# Changes to a nanobody against an HTH gntR-type domain-containing protein

The target was an HTH gntR-type domain-containing protein.

Target sequence: MNIAWNDSAPIYRQLKDKVVAMMLDGDLKAGEALPSVRQIAAEYQLNPITVSRAYQELADEELVEKRRGLGMYVTEGAREKLLASERDRFLKEEWPLVVERIQRLGLDFQKLVDRADKENK

Starting nanobody, numbered sequentially rather than by an antibody scheme: QWQLVESGGGLVQAGGSLRLSCTASGFTFSKLFLGWYRQTAGNEREWVAFILIDGDTDYADSVKGRFTISRDNAKNTVYLQMNSLKPEDTAVYYCAALDSGDEDGREYWGQGTPVTVSS

This is the structural model for those sequences.
Amino acid sequence: MNIAWNDSAPIYRQLKDKVVAMMLDGDLKAGEALPSVRQIAAEYQLNPITVSRAYQELADEELVEKRRGLGMYVTEGAREKLLASERDRFLKEEWPLVVERIQRLGLDFQKLVDRADKENK
Amino acid sequence: QWQLVESGGGLVQAGGSLRLSCTASGFTFSKLFLGWYRQTAGNEREWVAFILIDGDTDYADSVKGRFTISRDNAKNTVYLQMNSLKPEDTAVYYCAALDSGDEDGREYWGQGTPVTVSS
Repeated sequence: MNIAWNDSAPIYRQLKDKVVAMMLDGDLKAGEALPSVRQIAAEYQLNPITVSRAYQELADEELVEKRRGLGMYVTEGAREKLLASERDRFLKEEWPLVVERIQRLGLDFQKLVDRADKENK
Repeated sequence: QWQLVESGGGLVQAGGSLRLSCTASGFTFSKLFLGWYRQTAGNEREWVAFILIDGDTDYADSVKGRFTISRDNAKNTVYLQMNSLKPEDTAVYYCAALDSGDEDGREYWGQGTPVTVSS
């Protein structure tokens, strides 16, 4: 797990977002184990309690589950739940801002679509 | 305003037991993630145990089976029961908290309580 920390958000949130991104990208699949709190804390020199907060929040959202004596595991259906939530959030909150910027810059919407298709290789 | 105050440290013979307490004020205690840490002279502070809001616990390998972390939300107190103590457990023990209502993720630390285990 490679994480580039920034100052825009607390560490526990950035860690949570990284795990979510890995689930969405397919790098962390249903039934797979997360690295232990101890492993992450040692690797990034973080307070283990901060790591445990991130993991607890993922568990509260039912994206991971604790398996007694074994650690945290990705739940069945976690990726599908995340995709539905992320699509809704993107369309309601992010996309309108992008559309507004496209219009202000005078960009051709169809040319942008065509450009994106070429880069999708 | 806020306080984390550790107590219960002292001198004990190897094989003995101590119970550390950390009382928190200025927080909604039931919303705290809580942990115990320790530090020996000349070394970095090391994690010992944590207890989550839902009561789940975990321990460092060096103390597993000997130490038990617990919380009493009615008394705003987190405990570390330390059994079968070894000289290697000699350290200053610190209480730490994260407040789930604090979106900044701020870490709160106590001042520490010293524990000495003699052979």

All structures and effects on binding described here were predicted by computer, and none was measured.

Candidate 1. The change L98V, in the binder's CDR3 loop, was predicted to improve binding greatly. Leucine had rested against target I49, T50 and R53, on the face of a helix. Valine, shorter and branched nearer the backbone, kept I49 and R53 but gave up T50, while binder F33 and L52 both gained contact with target S52. The smaller side chain may have let its neighbours settle closer to the helix. This became the best design so far.

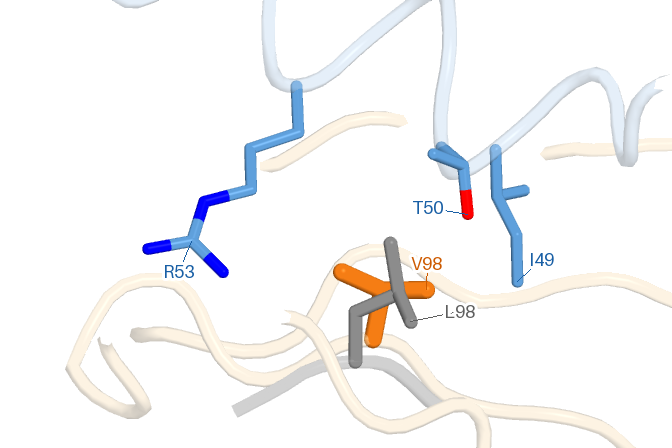
Binder L98V beside target I49, T50 and R53, with the old side chain in gray, the new one in orange and target residues in blue. Dashes in these pictures mark polar contacts in a single prediction; only those that persist from model to model count as bonds in the text.

Candidate 2. With D104A in CDR3, predicted affinity was essentially unchanged. The aspartate had only grazed target P10 and Y12, and alanine did the same, which suggested that the negative charge contributed little at this edge of the interface. The change was not kept.

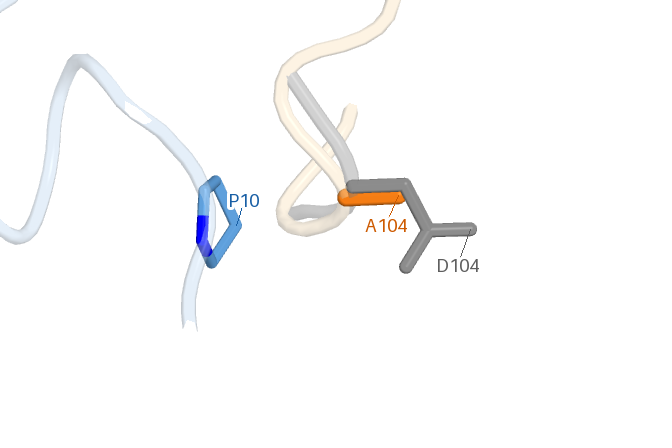
Binder D104A with target P10.

Candidate 3. Combining L52D in CDR2 with S100Q in CDR3 gave a design predicted to bind more tightly. Binder position 52 traded leucine's contact with target S52 for a salt bridge to target K66. At position 100, glutamine preserved the backbone hydrogen bond to target R53 and, with its longer reach, added a hydrogen bond to target D60. Elsewhere, binder I53 came against target Q56, and binder Y37 lost its hydrogen bond to target N47. Either new polar interaction could have helped, but neither change was tested alone. Both joined V98 in the best design so far.

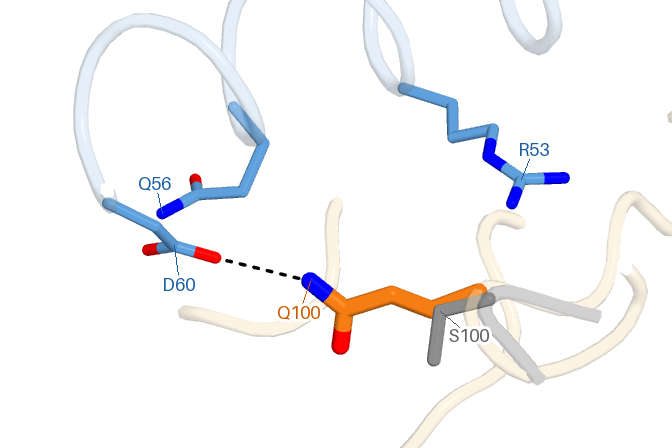
Binder S100Q with target R53, Q56 and D60.

Candidate 4. Q100M and D104A together made no appreciable difference to predicted binding. Methionine retained the backbone hydrogen bond to target R53, but replaced glutamine's bond to target D60 with packing against Q56 and E57 on the same helix. The packing may have offset the lost bond. Binder A104 stayed at the fringe, near target P10 and Y12. Neither change was carried forward.

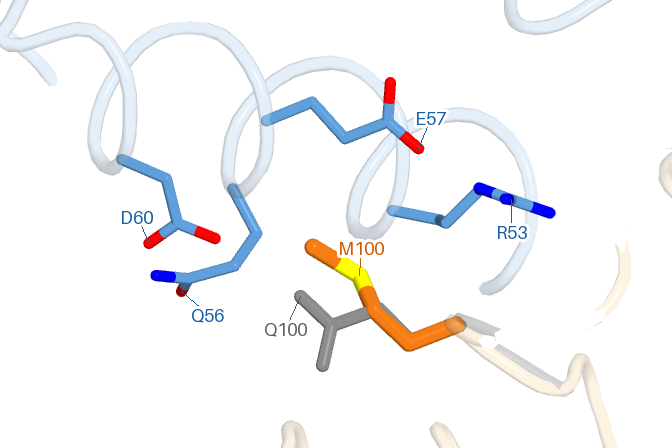
Binder Q100M with target R53, Q56, E57 and D60.

Candidate 5. G101D, in CDR3, left predicted affinity about where it was. Neither glycine nor aspartate made a consistent contact with the target, so the added charge had no evident partner, even though the adjacent binder residues were engaged. Glycine was retained.

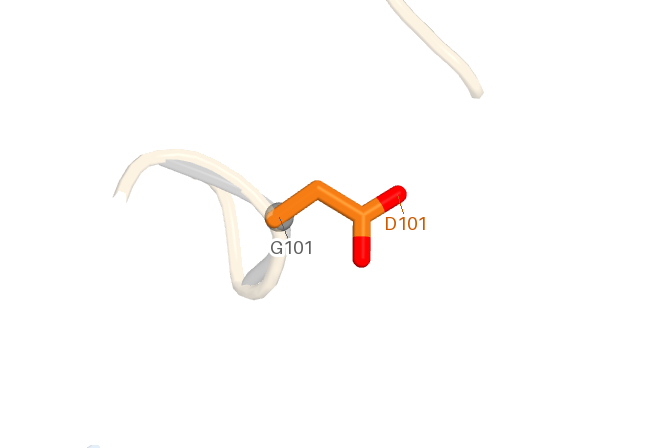
Binder G101D, with no target residue near enough to be drawn.

Candidate 6. The pair V98T and Q100H was predicted to impair binding. Threonine still lay against target I49 and R53. Histidine preserved the hydrogen bonds to target R53 and D60 and added contact with E57, but binder F50 lost its contact with target I49. Threonine resembles valine with a hydroxyl in place of a methyl group, so one plausible cost was putting a polar group beside the nonpolar I49. A contribution from histidine could not be excluded, and both changes were dropped.

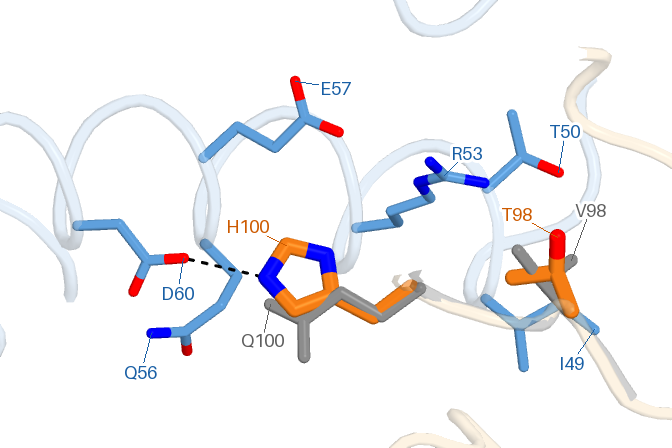
Binder V98T and Q100H with target I49, T50, R53, Q56, E57 and D60.

Candidate 7. A design carrying F33I in CDR1 along with D104A was predicted to bind about as well as the best design so far. The phenylalanine ring had spanned target I49, S52, R53 and Q56. Isoleucine reached all but Q56, which binder Q100 now touched, and A104 remained peripheral. A smaller hydrophobic side chain seemed adequate for this patch, but neither change was adopted.

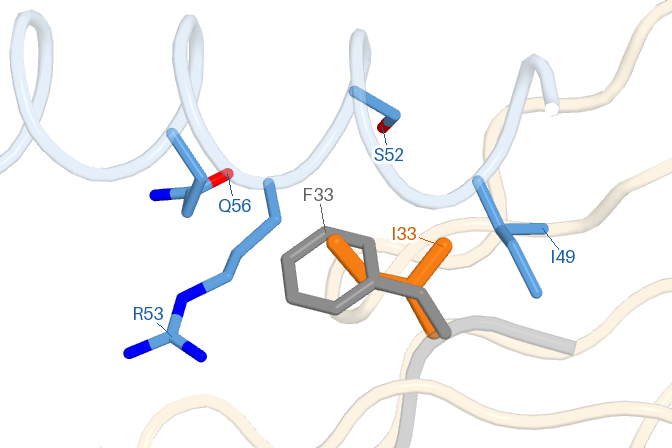
Binder F33I with target I49, S52, R53 and Q56.

Candidate 8. With F33E and D52R, predicted affinity was much lower. Glutamate formed a hydrogen bond to target S52 and stayed against S52 and R53, but lost the ring's contacts with I49 and Q56. Arginine gave up the salt bridge to target K66 and only skimmed target V37, S52, Y55 and M72. Binder F50 also lost target I49, although Q100 gained packing against target R53. Uncovering a hydrophobic residue and putting a positive charge near a lysine were both likely costs, and their shares could not be separated. The pair was discarded.

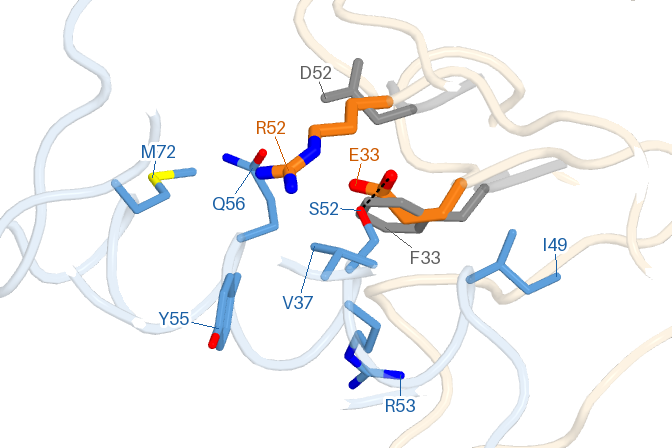
Binder F33E and D52R with target V37, I49, S52, R53, Y55, Q56 and M72.

Candidate 9. F33I on its own had little effect on predicted binding. As in candidate 7, isoleucine covered target I49, S52 and R53, while binder Q100 picked up target Q56. Here Q100 also lost its hydrogen bond to target D60, another hint that this bond was replaceable. The best design so far kept F33.

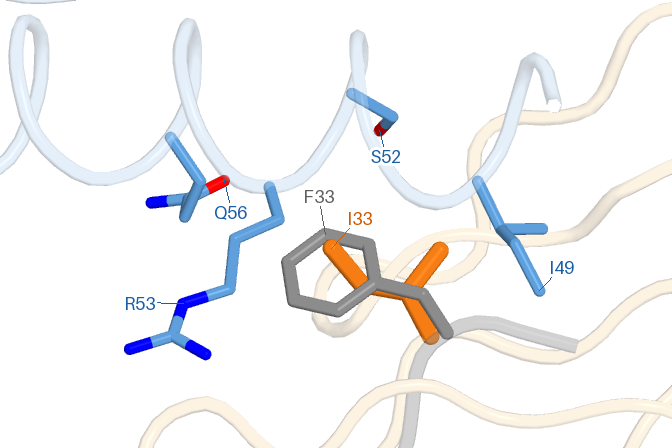
Binder F33I beside target I49, S52, R53 and Q56.

Candidate 10. Pairing F33H with E103Y in CDR3 was predicted neither to improve nor to impair binding noticeably. Histidine covered the same target residues as phenylalanine and added a hydrogen bond to S52. Binder position 103 bonded to target Y12 through the backbone both before and after, which may explain why so different a side chain was tolerated. Binder Y59 gained a backbone hydrogen bond to target R38, binder Q100 exchanged its bond to target D60 for contact with Q56, and binder F50 lost target I49. Gains and losses apparently balanced, and neither change was kept.

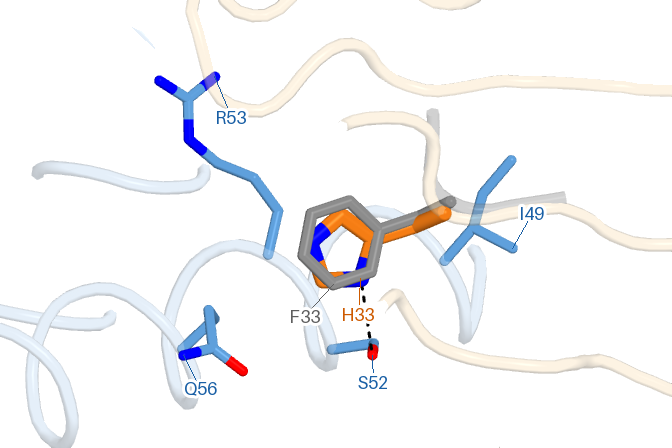
Binder F33H with target I49, S52, R53 and Q56.

Candidate 11. D104A, now tested alone in the design containing D52 and Q100, again left predicted affinity level. Both side chains merely brushed target P10 and Y12, as in candidate 2, so the intervening changes seemed not to have given this position a larger role. D104 stayed.

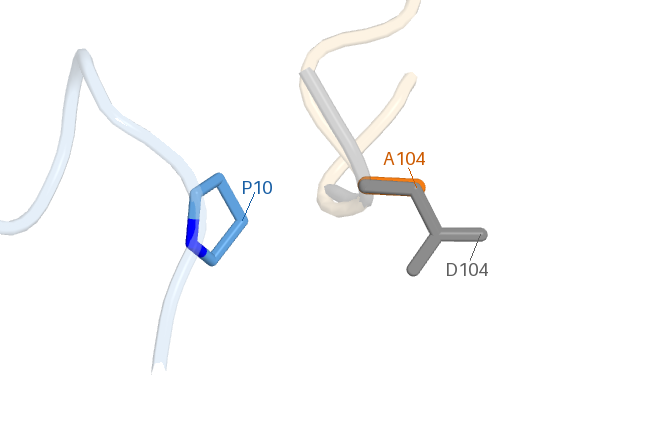
Binder D104A beside target P10.

Candidate 12. L34V in CDR1 and A97D in CDR3 were together predicted to impair binding severely. Both original residues had made only glancing contact with target I49. The altered binder could not be placed reliably on the target, so no new contacts were available to explain the result. These positions usually face into a nanobody's core, and a buried aspartate might have disturbed the support for the loops, though this was only an inference. Both changes were rejected.

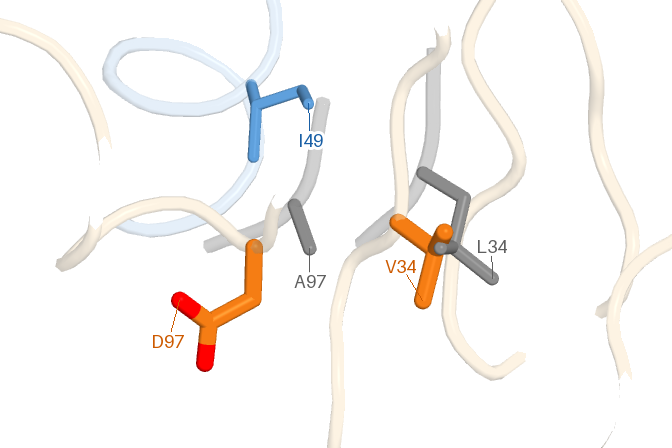
Binder L34V and A97D with target I49.

Candidate 13. After I53L in CDR2 and D104S in CDR3, predicted binding was much the same. Leucine lay against target Q56 as its isomer had, suggesting that this contact did not depend on where the side chain branched. Serine, like aspartate and alanine, scarcely reached target P10 and Y12. Neither change was taken forward.

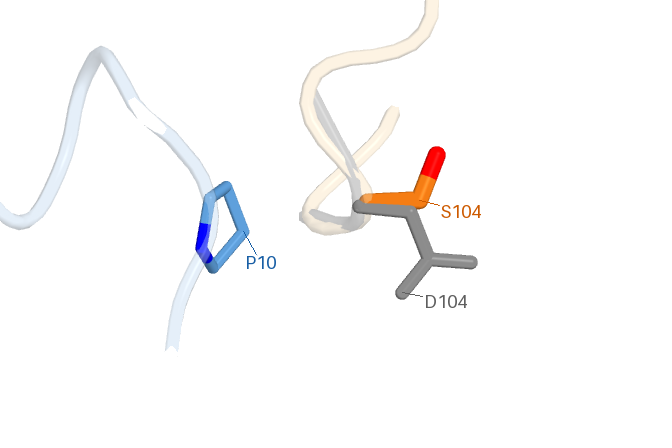
Binder D104S with target P10.

Candidate 14. The design with D54E in CDR2 and E107Y in CDR3 was predicted to bind far more weakly. Binder E54 kept the salt bridge to target K66 and added a hydrogen bond to target Q56. Binder E107 had formed hydrogen bonds with target N47 and T50. Tyrosine bonded to T50, including its backbone, and lay against N47 and I49, but lost the bond to N47. Binder Y37 also parted from target P48, and binder V98 from target R53. The bulky ring may have displaced its neighbours, although the pairing left the cause uncertain. Despite their new contacts, both changes were dropped.

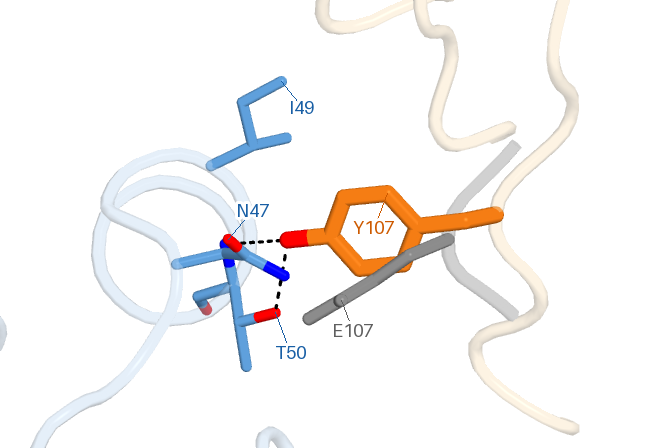
Binder E107Y with target N47, I49 and T50.

Candidate 15. Predicted affinity was far lower with G105A in CDR3. Glycine had sat just within reach of target P10, Y12 and R53, whereas alanine pressed directly against Y12. That added contact did not by itself explain the loss. Glycine fits tight spaces and adopts backbone angles unfavorable to other residues, so even a methyl group may have crowded Y12 or strained the loop. G105 was retained.

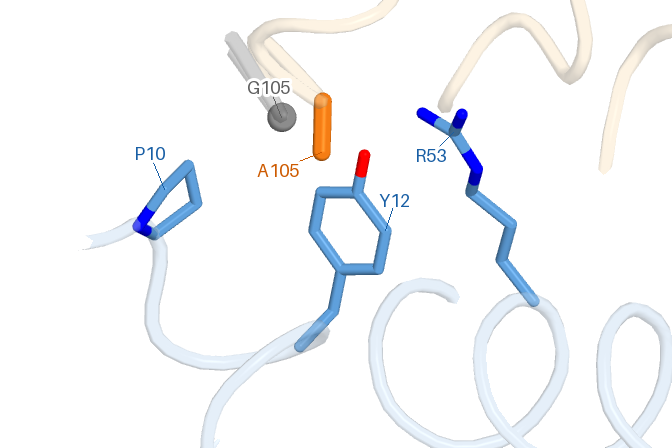
Binder G105A with target P10, Y12 and R53.

Candidate 16. L34I in CDR1 with D58E in CDR2 produced no clear shift in predicted affinity. Isoleucine, like leucine, hardly met target I49. Glutamate kept the negative charge at position 58 yet lost aspartate's salt bridge and packing with target R38, while binder Y37 swapped contact with target P48 for a hydrogen bond to N47. The lost bridge may have mattered little because binder D61 also paired with R38. Neither change was kept.

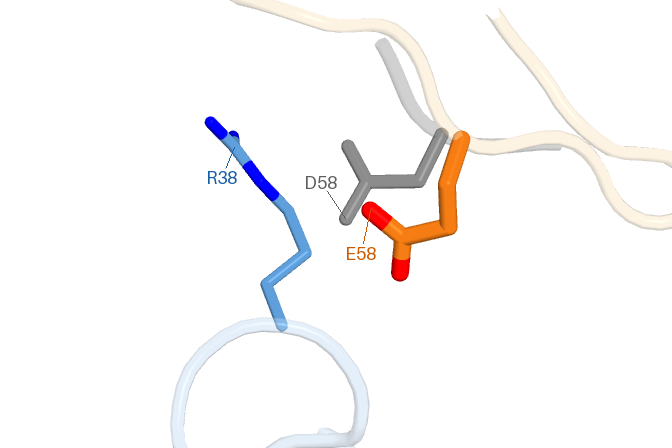
Binder D58E with target R38.

Candidate 17. D99S, in CDR3, was predicted to leave binding about the same. Both residues formed a backbone hydrogen bond to target R53, an interaction that apparently did not need the aspartate's charge. The change was not adopted.

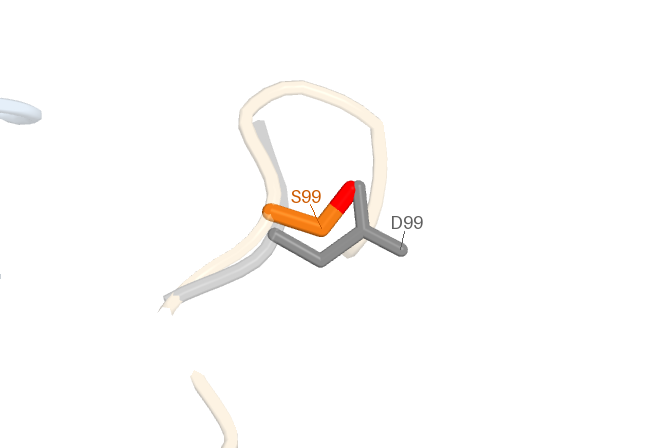
Binder D99S, with no target residue close enough to be drawn.

The best design overall was candidate 3, which carried L52D, L98V and S100Q and was predicted to bind far more tightly than the starting nanobody.

Final sequence: QWQLVESGGGLVQAGGSLRLSCTASGFTFSKLFLGWYRQTAGNEREWVAFIDIDGDTDYADSVKGRFTISRDNAKNTVYLQMNSLKPEDTAVYYCAAVDQGDEDGREYWGQGTPVTVSS

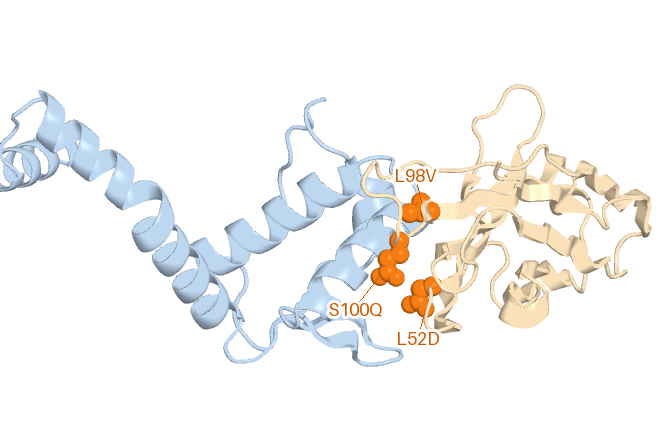
The whole final complex, with the target in pale blue, the binder in pale orange and the side chains that differ from the start as orange spheres.

Taken together, the predictions favored a close, largely hydrophobic fit over the target helix bearing P48, I49, S52, R53 and Q56. Compact valine at binder position 98 gave the only improvement traceable to a single change. Position 33 accepted phenylalanine, isoleucine or histidine, all of which covered target I49, while the binder's aromatic Y37, W47 and F50 surrounded target P48. Isoleucine or leucine served at binder position 53.

Around that patch, the predictions favored acidic side chains facing the target's basic ones: binder D52, D54 and D56 at target K66, D56 also at R68, and binder D58 and D61 at target R38. Binder E107 supplied hydrogen bonds to target N47 and T50. CDR3 also held target R53 and Y12 through backbone bonds from positions 99, 100, 102 and 103. Glutamine and methionine fared alike at 100, and the replacements tried at 99, 101, 103 and 104 made little difference.

The clearest thing to avoid was replacing the glycine at binder position 105, where even alanine sharply lowered predicted affinity. With less certainty, because the changes came in pairs, the predictions also argued against a polar residue at 98, a negative charge at 33 or 97, a positive charge at 52 and a bulky ring at 107.